# Tuning a nanobody against a RelE/ParE family toxin

The surface this nanobody covers combines valine-rich strands, including one at the toxin's N-terminus, with neighbouring helices that mix hydrophobic side chains and glutamates. The target is a type II toxin-antitoxin system RelE/ParE family toxin from Myxococcota, and the sequence may be one domain of it.

Target: MTTVVVVADAEEQLTEIVHWWFEHRREAPMLVLEEFERCVTLLEHTPDVGTSFRRARIPGVRRVLLGRTKHFVYYVHDAAHDVVYVIAVWGAPLGGDPLLRTPR

Starting nanobody: QVQLQESGGGLVQPGGSLRLSCAASGSTSNIAIMGWYRQAPGKQREQVATINRFGFTKYADSVKGRFTISRDNAKNTVYLQMNSLKPEDTAVYYCNAVREIGPLAVEHSWGQGTQVTVSS

The predicted pose of the binder on its target:
């Protein structure tokens, strides 16, 4: 079972998204956090499930769409160490792509 | 560096309860995941429970419903509440922290272990 680590930049992004959802989507305030939790579980068992995202500045980035909330989870799978790094969480409805860099 | 100090192990009868504690000190801001592993004599170390920064928990099937992991962020401490203990739970329990040590790089830190013995 693969370890999933949410890096600091992705943690900040997710925290802001979760806070916004709590305030503005009262009928389903927990939905984005619940979808993210399911995504982490999916990546723990099937780390290569995401689609390749070639516009990243670092190689090997994949992404998974959170189908209900329309956010992408961007990650890198380090197969040699059996770790997935979640490097960004970004909303599809706003358009554009996140700036993806090697995390500090 | 991170130091992990475990406590709360001991001898208990089947059906009993114990609460393990693990306090993290040092450079704790880089800890992404904390958890508990256990190792019985002659067996491989196995994951028991983990908790990440968001409070997401994961449990081994053998302990689900009986054990609860929790975290006190203010004290950098994680707990393992172990209820309905069985002789099969007898093991040395190790606290673990997964630390971010650089770009896309992690390292495990381990405590010294605490013995849990479930016996009549």
């Amino acid at each position: 079972m693969t370890t999933v680590v949410v890096v600091a930049d992705a943690e900040e992004q997710l925290t802001e998204i979760v806070h916004w959802w709590f305030e503005h989507r009262r009928e389903a305030p927990m939905l984005v956090l619940e979808e993210f939790e399911r995504c982490v579980t999916l990546l723990e068992h099937t780390p290569d499930v995401g689609t390749s995202f070639r516009r990243a500045r670092i190689p090997g980035v994949r992404r998974v769409l959170l189908g209900r909330t329309k956010h992408f989870v961007y990650y890198v799978h380090d197969a040699a160490h059996d770790v997935v790094y979640v490097i960004a969480v970004w909303g599809a409805p706003l358009g554009g792509d996140p700036l993806l860099r090697t995390p500090r | 560096q991170v130091q992990l100090q475990e406590s709360g192990g001991g001898l208990v009868q089947p059906g009993g309860s114990l609460r393990l504690s693990c306090a993290a000190s040092g450079s704790t801001s880089n800890i992404a995941i904390m958890g508990w592993y256990r190792q019985a004599p002659g067996k491989q170390r196995e994951q028991v429970a983990t908790i990440n920064r968001f409070g997401f928990t994961k449990y081994a099937d053998s302990v689900k419903g009986r054990f609860t992991i929790s975290r006190d962020n203010a004290k950098n401490t994680v707990y393992l509440q172990m209820n309905s203990l069985k002789p099969e739970d007898t093991a040395v329990y190790y606290c673990n922290a997964v630390r971010e040590i650089g770009p896309l790089a992690v390292e495990h830190s381990w405590g010294q272990g605490t013995q849990v013995t479930v016996s009549s």

Numbering runs sequentially along each chain, without an antibody scheme. Every structure and outcome here comes from a computer model, and none has been measured at the bench.

At the start, the binder's CDR2 faces the helices: R53 and K58 form salt bridges with the target's E11 and E44, while F54 and F56 cover hydrophobic residues. In CDR3, the backbone of residues 104 to 106 hydrogen-bonds to the target's Y85. All mutations are in the binder, and each variant is built from and compared with the best design so far.

## 1. Position 58

K58→L gives a far poorer predicted binder. The CDR2 lysine lies against the target's M1 and E44 and pairs with the latter's charge. Leucine cannot make that salt bridge, which may be why the model finds no reliable placement for the variant. K58 stays.

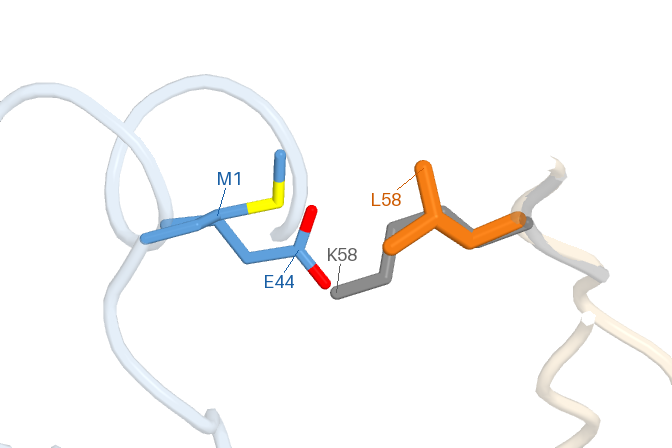
K58→L overlaid on the earlier pose near target M1 and E44, with the old side chain gray, the new one orange and target residues blue. In every panel, a dashed line is a polar contact in that particular model; the text follows the consensus of the predictions, so the two can differ.

## 2. Position 104

L104→R underperforms badly in silico, leaving no trustworthy pose. This CDR3 leucine nestles against the target's Y85 and P103, a ring-lined site that probably has little use for a long, charged side chain. The starting design stands.

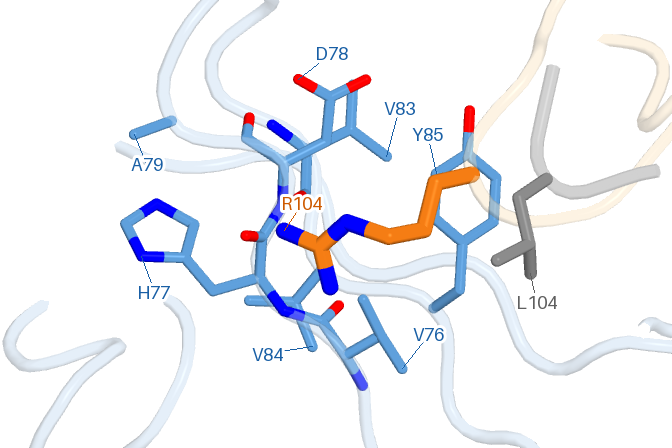
L104→R overlaid on the earlier pose, near target V76, D78, V83 and Y85.

## 3. Positions 32, 53 and 100

Together, A32→R, R53→T and E100→L are superior by the score. In CDR1, alanine only grazes the target's V5, whereas R32 rests on it and hydrogen-bonds to the V6 backbone. R53 used to bond to that backbone and form a salt bridge with E11; the smaller T53 just hydrogen-bonds to E11.

In CDR3, L100 trades glutamate's contact with the target's V5 for V7 and Y85, a natural setting for leucine. No single mutation can take the credit, and all three are carried forward.

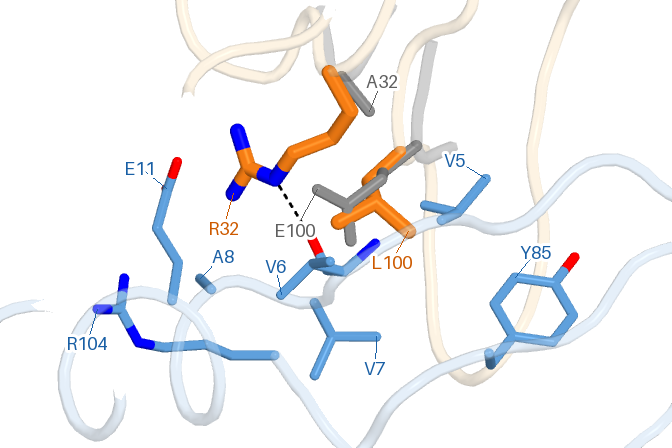
E100→L and A32→R beside target V5, V6, V7, E11 and Y85.

## 4. Position 53

The reversion T53→R is expected to be a weaker binder. Arginine replaces threonine's hydrogen bond with a salt bridge to the target's E11, and the binder's R32 now pairs with E11 too. Meanwhile, V106 loses its backbone bond to the target's Y85. Crowding two arginines around one glutamate may cost more than it returns, so T53 remains.

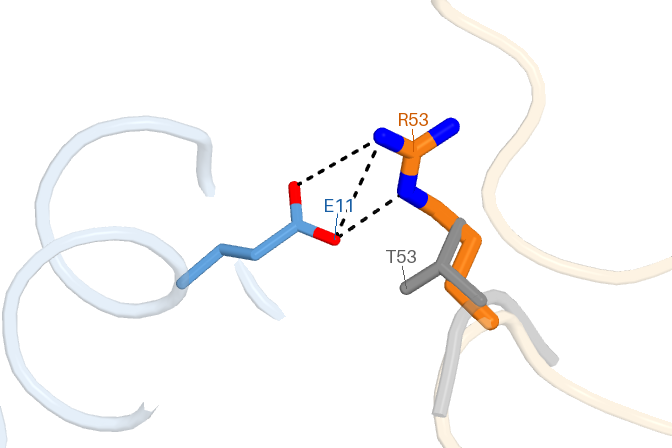
T53→R next to target E11.

## 5. Position 52

N52→Y yields a better predicted binder. The CDR2 asparagine has no consistent partner, but tyrosine is long enough to hydrogen-bond to both the target's V4 backbone and E44. Linking strand and helix this way plausibly explains the gain.

Nearby, the binder's R32 picks up a salt bridge with the target's E11, F54 takes over F36 from F56, and F56 also leaves L33. This becomes the best design so far.

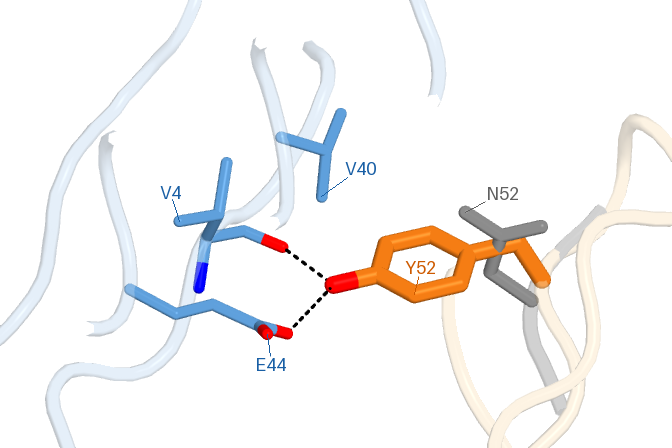
N52→Y among target V4, V40 and E44.

## 6. Positions 32 and 106

The pair R32→Y and V106→L is far inferior by the score. Tyrosine preserves the contacts with the target's V5 and V6 backbone but cannot form the E11 salt bridge. In CDR3, L106 touches the target's T3 instead of V5 and Y85.

The nanobody shifts, separating T53 from the target's E11 and F54 from L14 and F36. Either mutation could be responsible, and neither is kept.

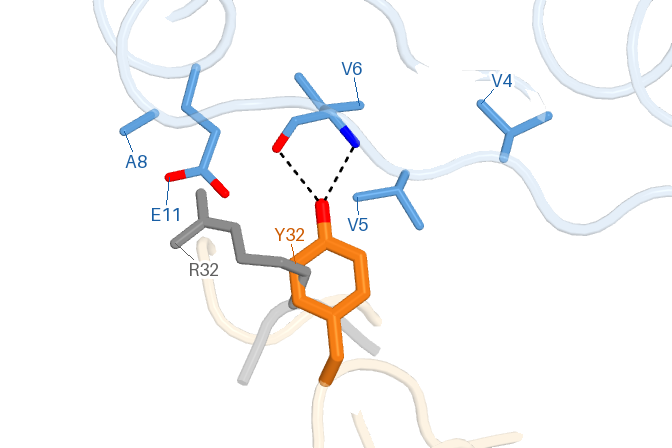
R32→Y beside target V5, V6, A8 and E11.

## 7. Position 53

With Y52 now present, T53→R is expected to be a much weaker binder. Threonine hydrogen-bonds to the target's E11, while the arginine variant has no dependable pose to inspect. R32 already pairs with that glutamate, so a second large cation may be hard to accommodate. T53 is retained.

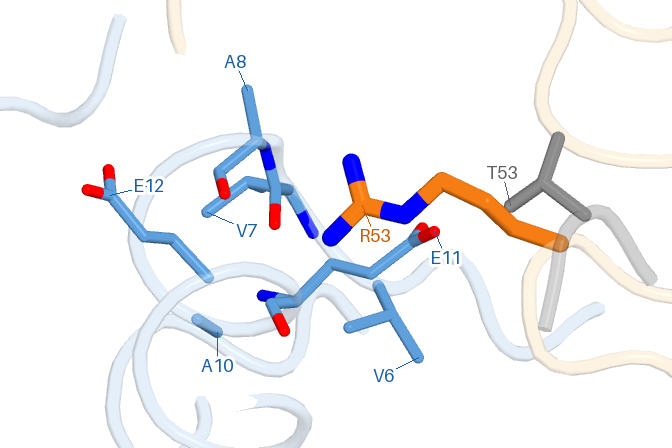
T53→R overlaid on the earlier pose, near target V6, A8 and E11.

## 8. Positions 32, 54 and 56

Combining R32→Y, F54→M and F56→N makes a far poorer predicted binder, which the model cannot place with confidence. Besides removing R32's charge, the variant strips two rings from CDR2: F54 covers the target's V6, E11, L14 and F36, and F56 covers E37 and V40. Flexible methionine and small, polar asparagine may cover them less well, though the effects cannot be separated. All three are discarded.

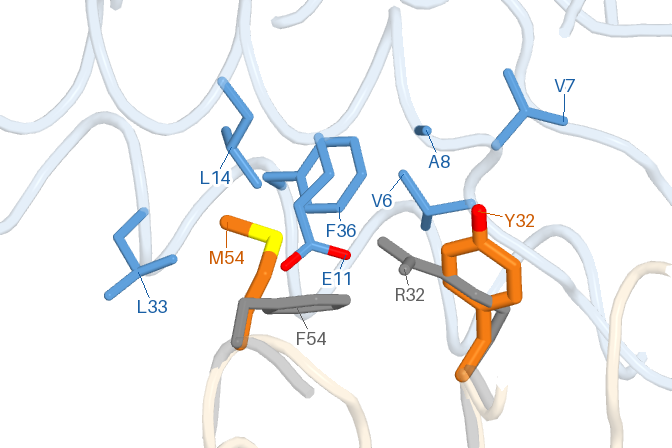
R32→Y and F54→M overlaid on the earlier pose, near target V6, E11, L14 and F36.

## 9. Positions 32 and 104

R32→K with L104→G underperforms by a wide margin in silico. Lysine keeps the salt bridge to the target's E11 but loses V5 and the V6 backbone bond. Glycine gives up leucine's packing on the target's V76, Y85 and P103, along with the backbone bond to Y85, and merely brushes D78, H81 and Y85.

CDR2 contacts also reshuffle, with T53 losing the target's E11. Preserving the charge at 32 is not enough in this combination, which is dropped.

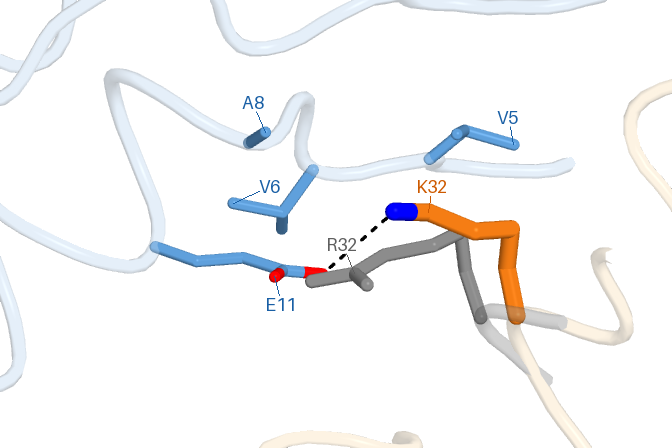
R32→K beside target V5, V6, A8 and E11.

## 10. Positions 100, 103 and 104

The CDR3 mutations L100→Y, P103→V and L104→I are collectively far inferior by the score. Y100 holds the target's V5 but loses V7 and Y85. V103 leaves the target's T102 and only skims Y85. I104 keeps its backbone bond to Y85, but its side chain moves to H81.

The pose changes, and R32 and T53 lose their hydrogen bonds to the target's V6 and E11. Reshaping the loop and removing its rigid proline may unsettle the whole interface. None is adopted.

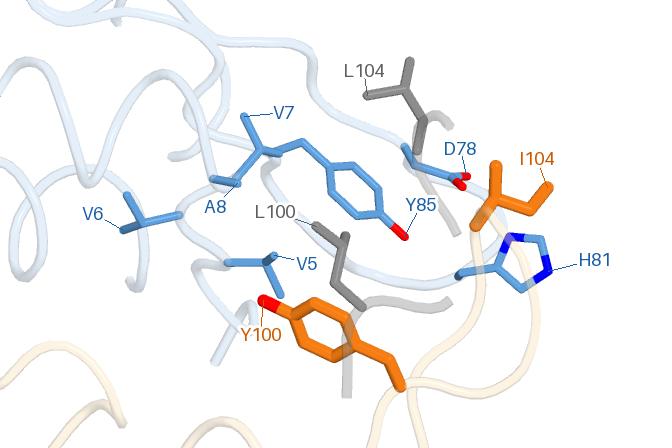
L104→I and L100→Y near target V5, V7, H81 and Y85.

## 11. Positions 58 and 100

K58→H plus L100→F is expected to be a far weaker binder, and no convincing pose emerges. Histidine is shorter than lysine and mostly neutral, so it is a doubtful partner for the target's E44. Phenylalanine may be too bulky where leucine meets the target's V5, V7 and Y85. Either could explain the result, and both are set aside.

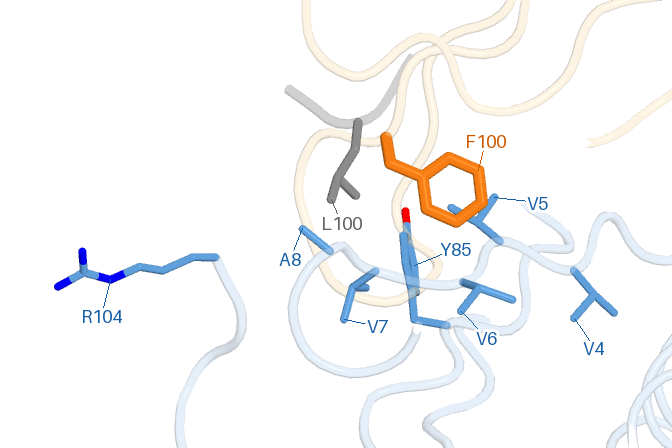
L100→F overlaid on the earlier pose, near target V5, V7 and Y85.

## 12. Positions 32 and 54

Pairing R32→E with F54→M produces a much poorer predicted binder. E32 puts a negative charge beside the target's E11, where arginine offered a salt bridge. Of phenylalanine's partners on the target, M54 retains only L14.

T53 and V106 lose the target's E11 and V5, while new contacts appear around M1 and T3. Repulsion and thinner packing may both contribute. The best design so far is unchanged.

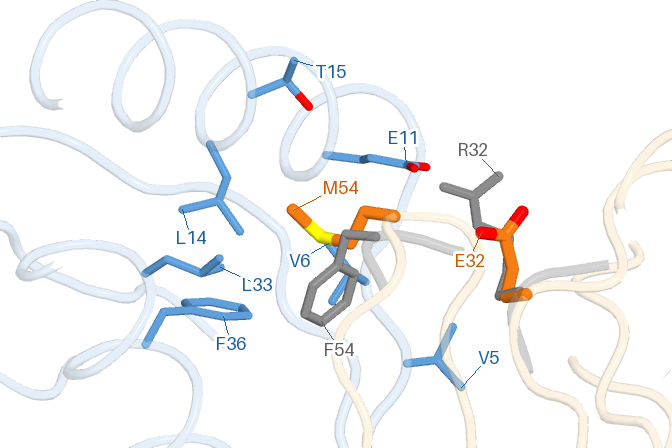
F54→M and R32→E near target V6, E11, L14 and F36.

## 13. Position 105

A105→G underperforms in silico. Both residues make the same backbone hydrogen bond to the target's Y85, so the local contacts do not explain the drop. Elsewhere, contacts are traded, with V106 losing the target's V5 and F54 losing F36. Glycine may make CDR3 too flexible, and it is not kept.

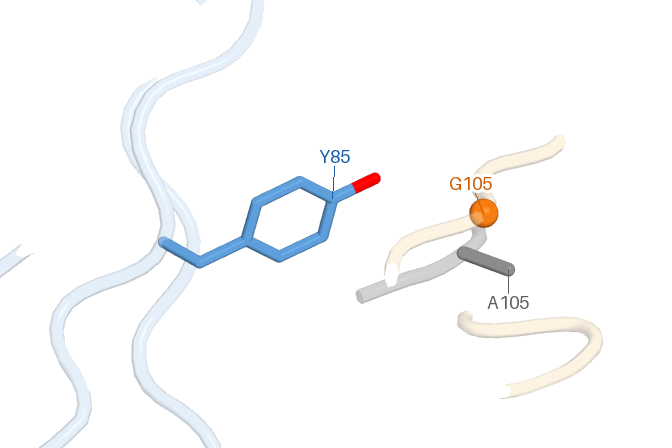
A105→G next to target Y85.

## 14. Position 53

T53→I is inferior by the score. Isoleucine touches the target's E11 but lacks the hydroxyl to hydrogen-bond with it. The binder's R32 and Y52 also lose their bonds to the target's V6 and V4 backbone. Taken with the arginine variants, this suggests the site prefers something small and polar. Threonine stays.

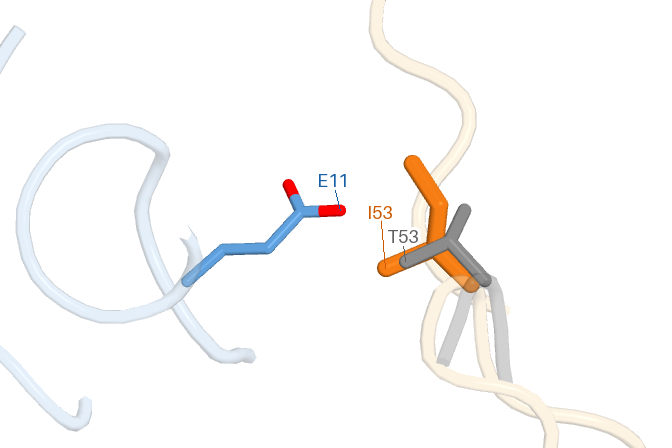
T53→I next to target E11.

## 15. Position 104

On its own, L104→I is a poorer predicted binder. Isoleucine still meets the target's V76 and Y85, but the P103 contact and the backbone bond to Y85 disappear. Branching closer to the backbone probably spoils the fit, so hydrophobicity alone seems insufficient. Leucine is retained.

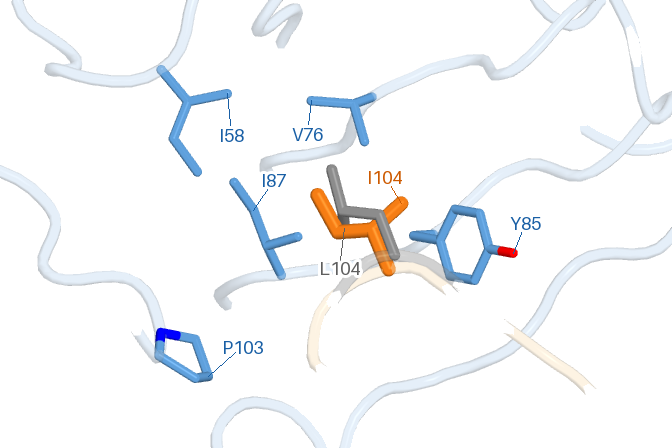
L104→I among target V76, Y85, I87 and P103.

## 16. Positions 54 and 105

F54→W with A105→T outperforms the best design so far in silico. Tryptophan keeps the target's V6 and F36, lets go of E11 and L14, and adds a hydrogen bond to E37. Its ring NH offers a donor that phenylalanine lacks, which suits a hydrophobic patch bordered by acid.

T105 maintains alanine's backbone bond to the target's Y85. The visible change is at 54, but neither mutation is tested alone. Both are carried forward.

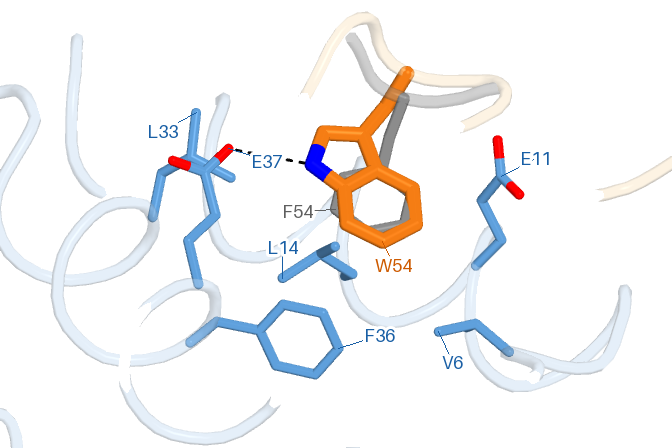
F54→W among target V6, E11, L14, F36 and E37.

## 17. Positions 32, 98 and 104

The combination of R32→Y, V98→A and L104→P is expected to be a much weaker binder, with no reliable pose. Tyrosine removes the charge facing the target's E11, and alanine trims a CDR3 residue that only grazes T3 and V5. Proline replaces the leucine lying on the target's Y85 and P103, and has no backbone NH to donate. The cause cannot be isolated, and none is kept.

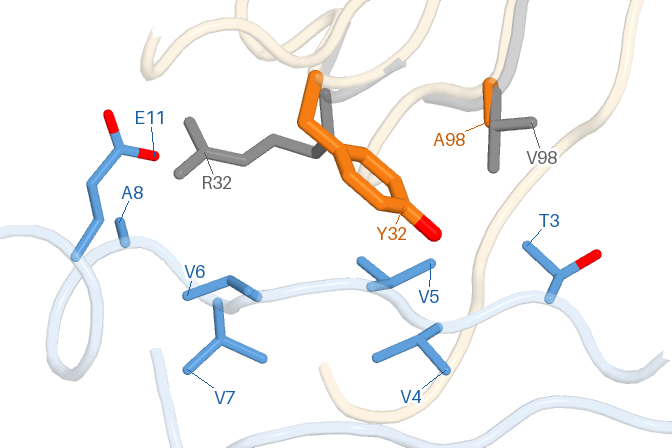
R32→Y and V98→A overlaid on the earlier pose, near target T3, V5, V6 and E11.

## What this target wants

The best design overall is variant 16, carrying A32→R, N52→Y, R53→T, F54→W, E100→L and A105→T. It is a far better predicted binder than the start, with a confidently modelled interface.

Final nanobody: QVQLQESGGGLVQPGGSLRLSCAASGSTSNIRIMGWYRQAPGKQREQVATIYTWGFTKYADSVKGRFTISRDNAKNTVYLQMNSLKPEDTAVYYCNAVRLIGPLTVEHSWGQGTQVTVSS

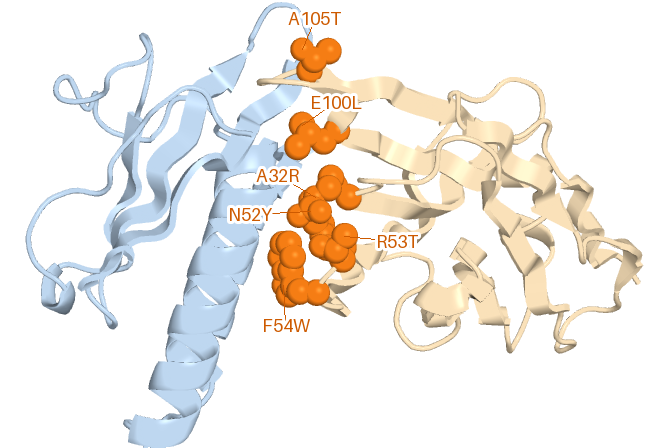
The final complex, with the target pale blue, the binder pale orange and side chains that differ from the start as orange spheres.

Along the target's first strand and glutamates, the predictions favor arginine at binder position 32, reaching the V6 backbone and E11, with a small, polar threonine beside it at 53. They favor tyrosine at 52 to link the target's V4 and E44, and lysine at 58 to pair with E44. Aromatic rings at 54 and 56 cover the helix carrying the target's F36, E37 and V40.

In CDR3, the favored arrangement is leucine at 100 and 104, proline at 103 and valine at 106, with the backbone of 104 to 106 bonded to the target's Y85. Support for positions 32, 54, 56, 100, 103 and 106 comes only from combined mutations, so it is less certain.

The predictions argue against removing the charge at 58, placing large side chains at 53 alongside R32, putting glycine at 105 or replacing L104, even with isoleucine. An acid facing the target's E11 also looks unfavorable.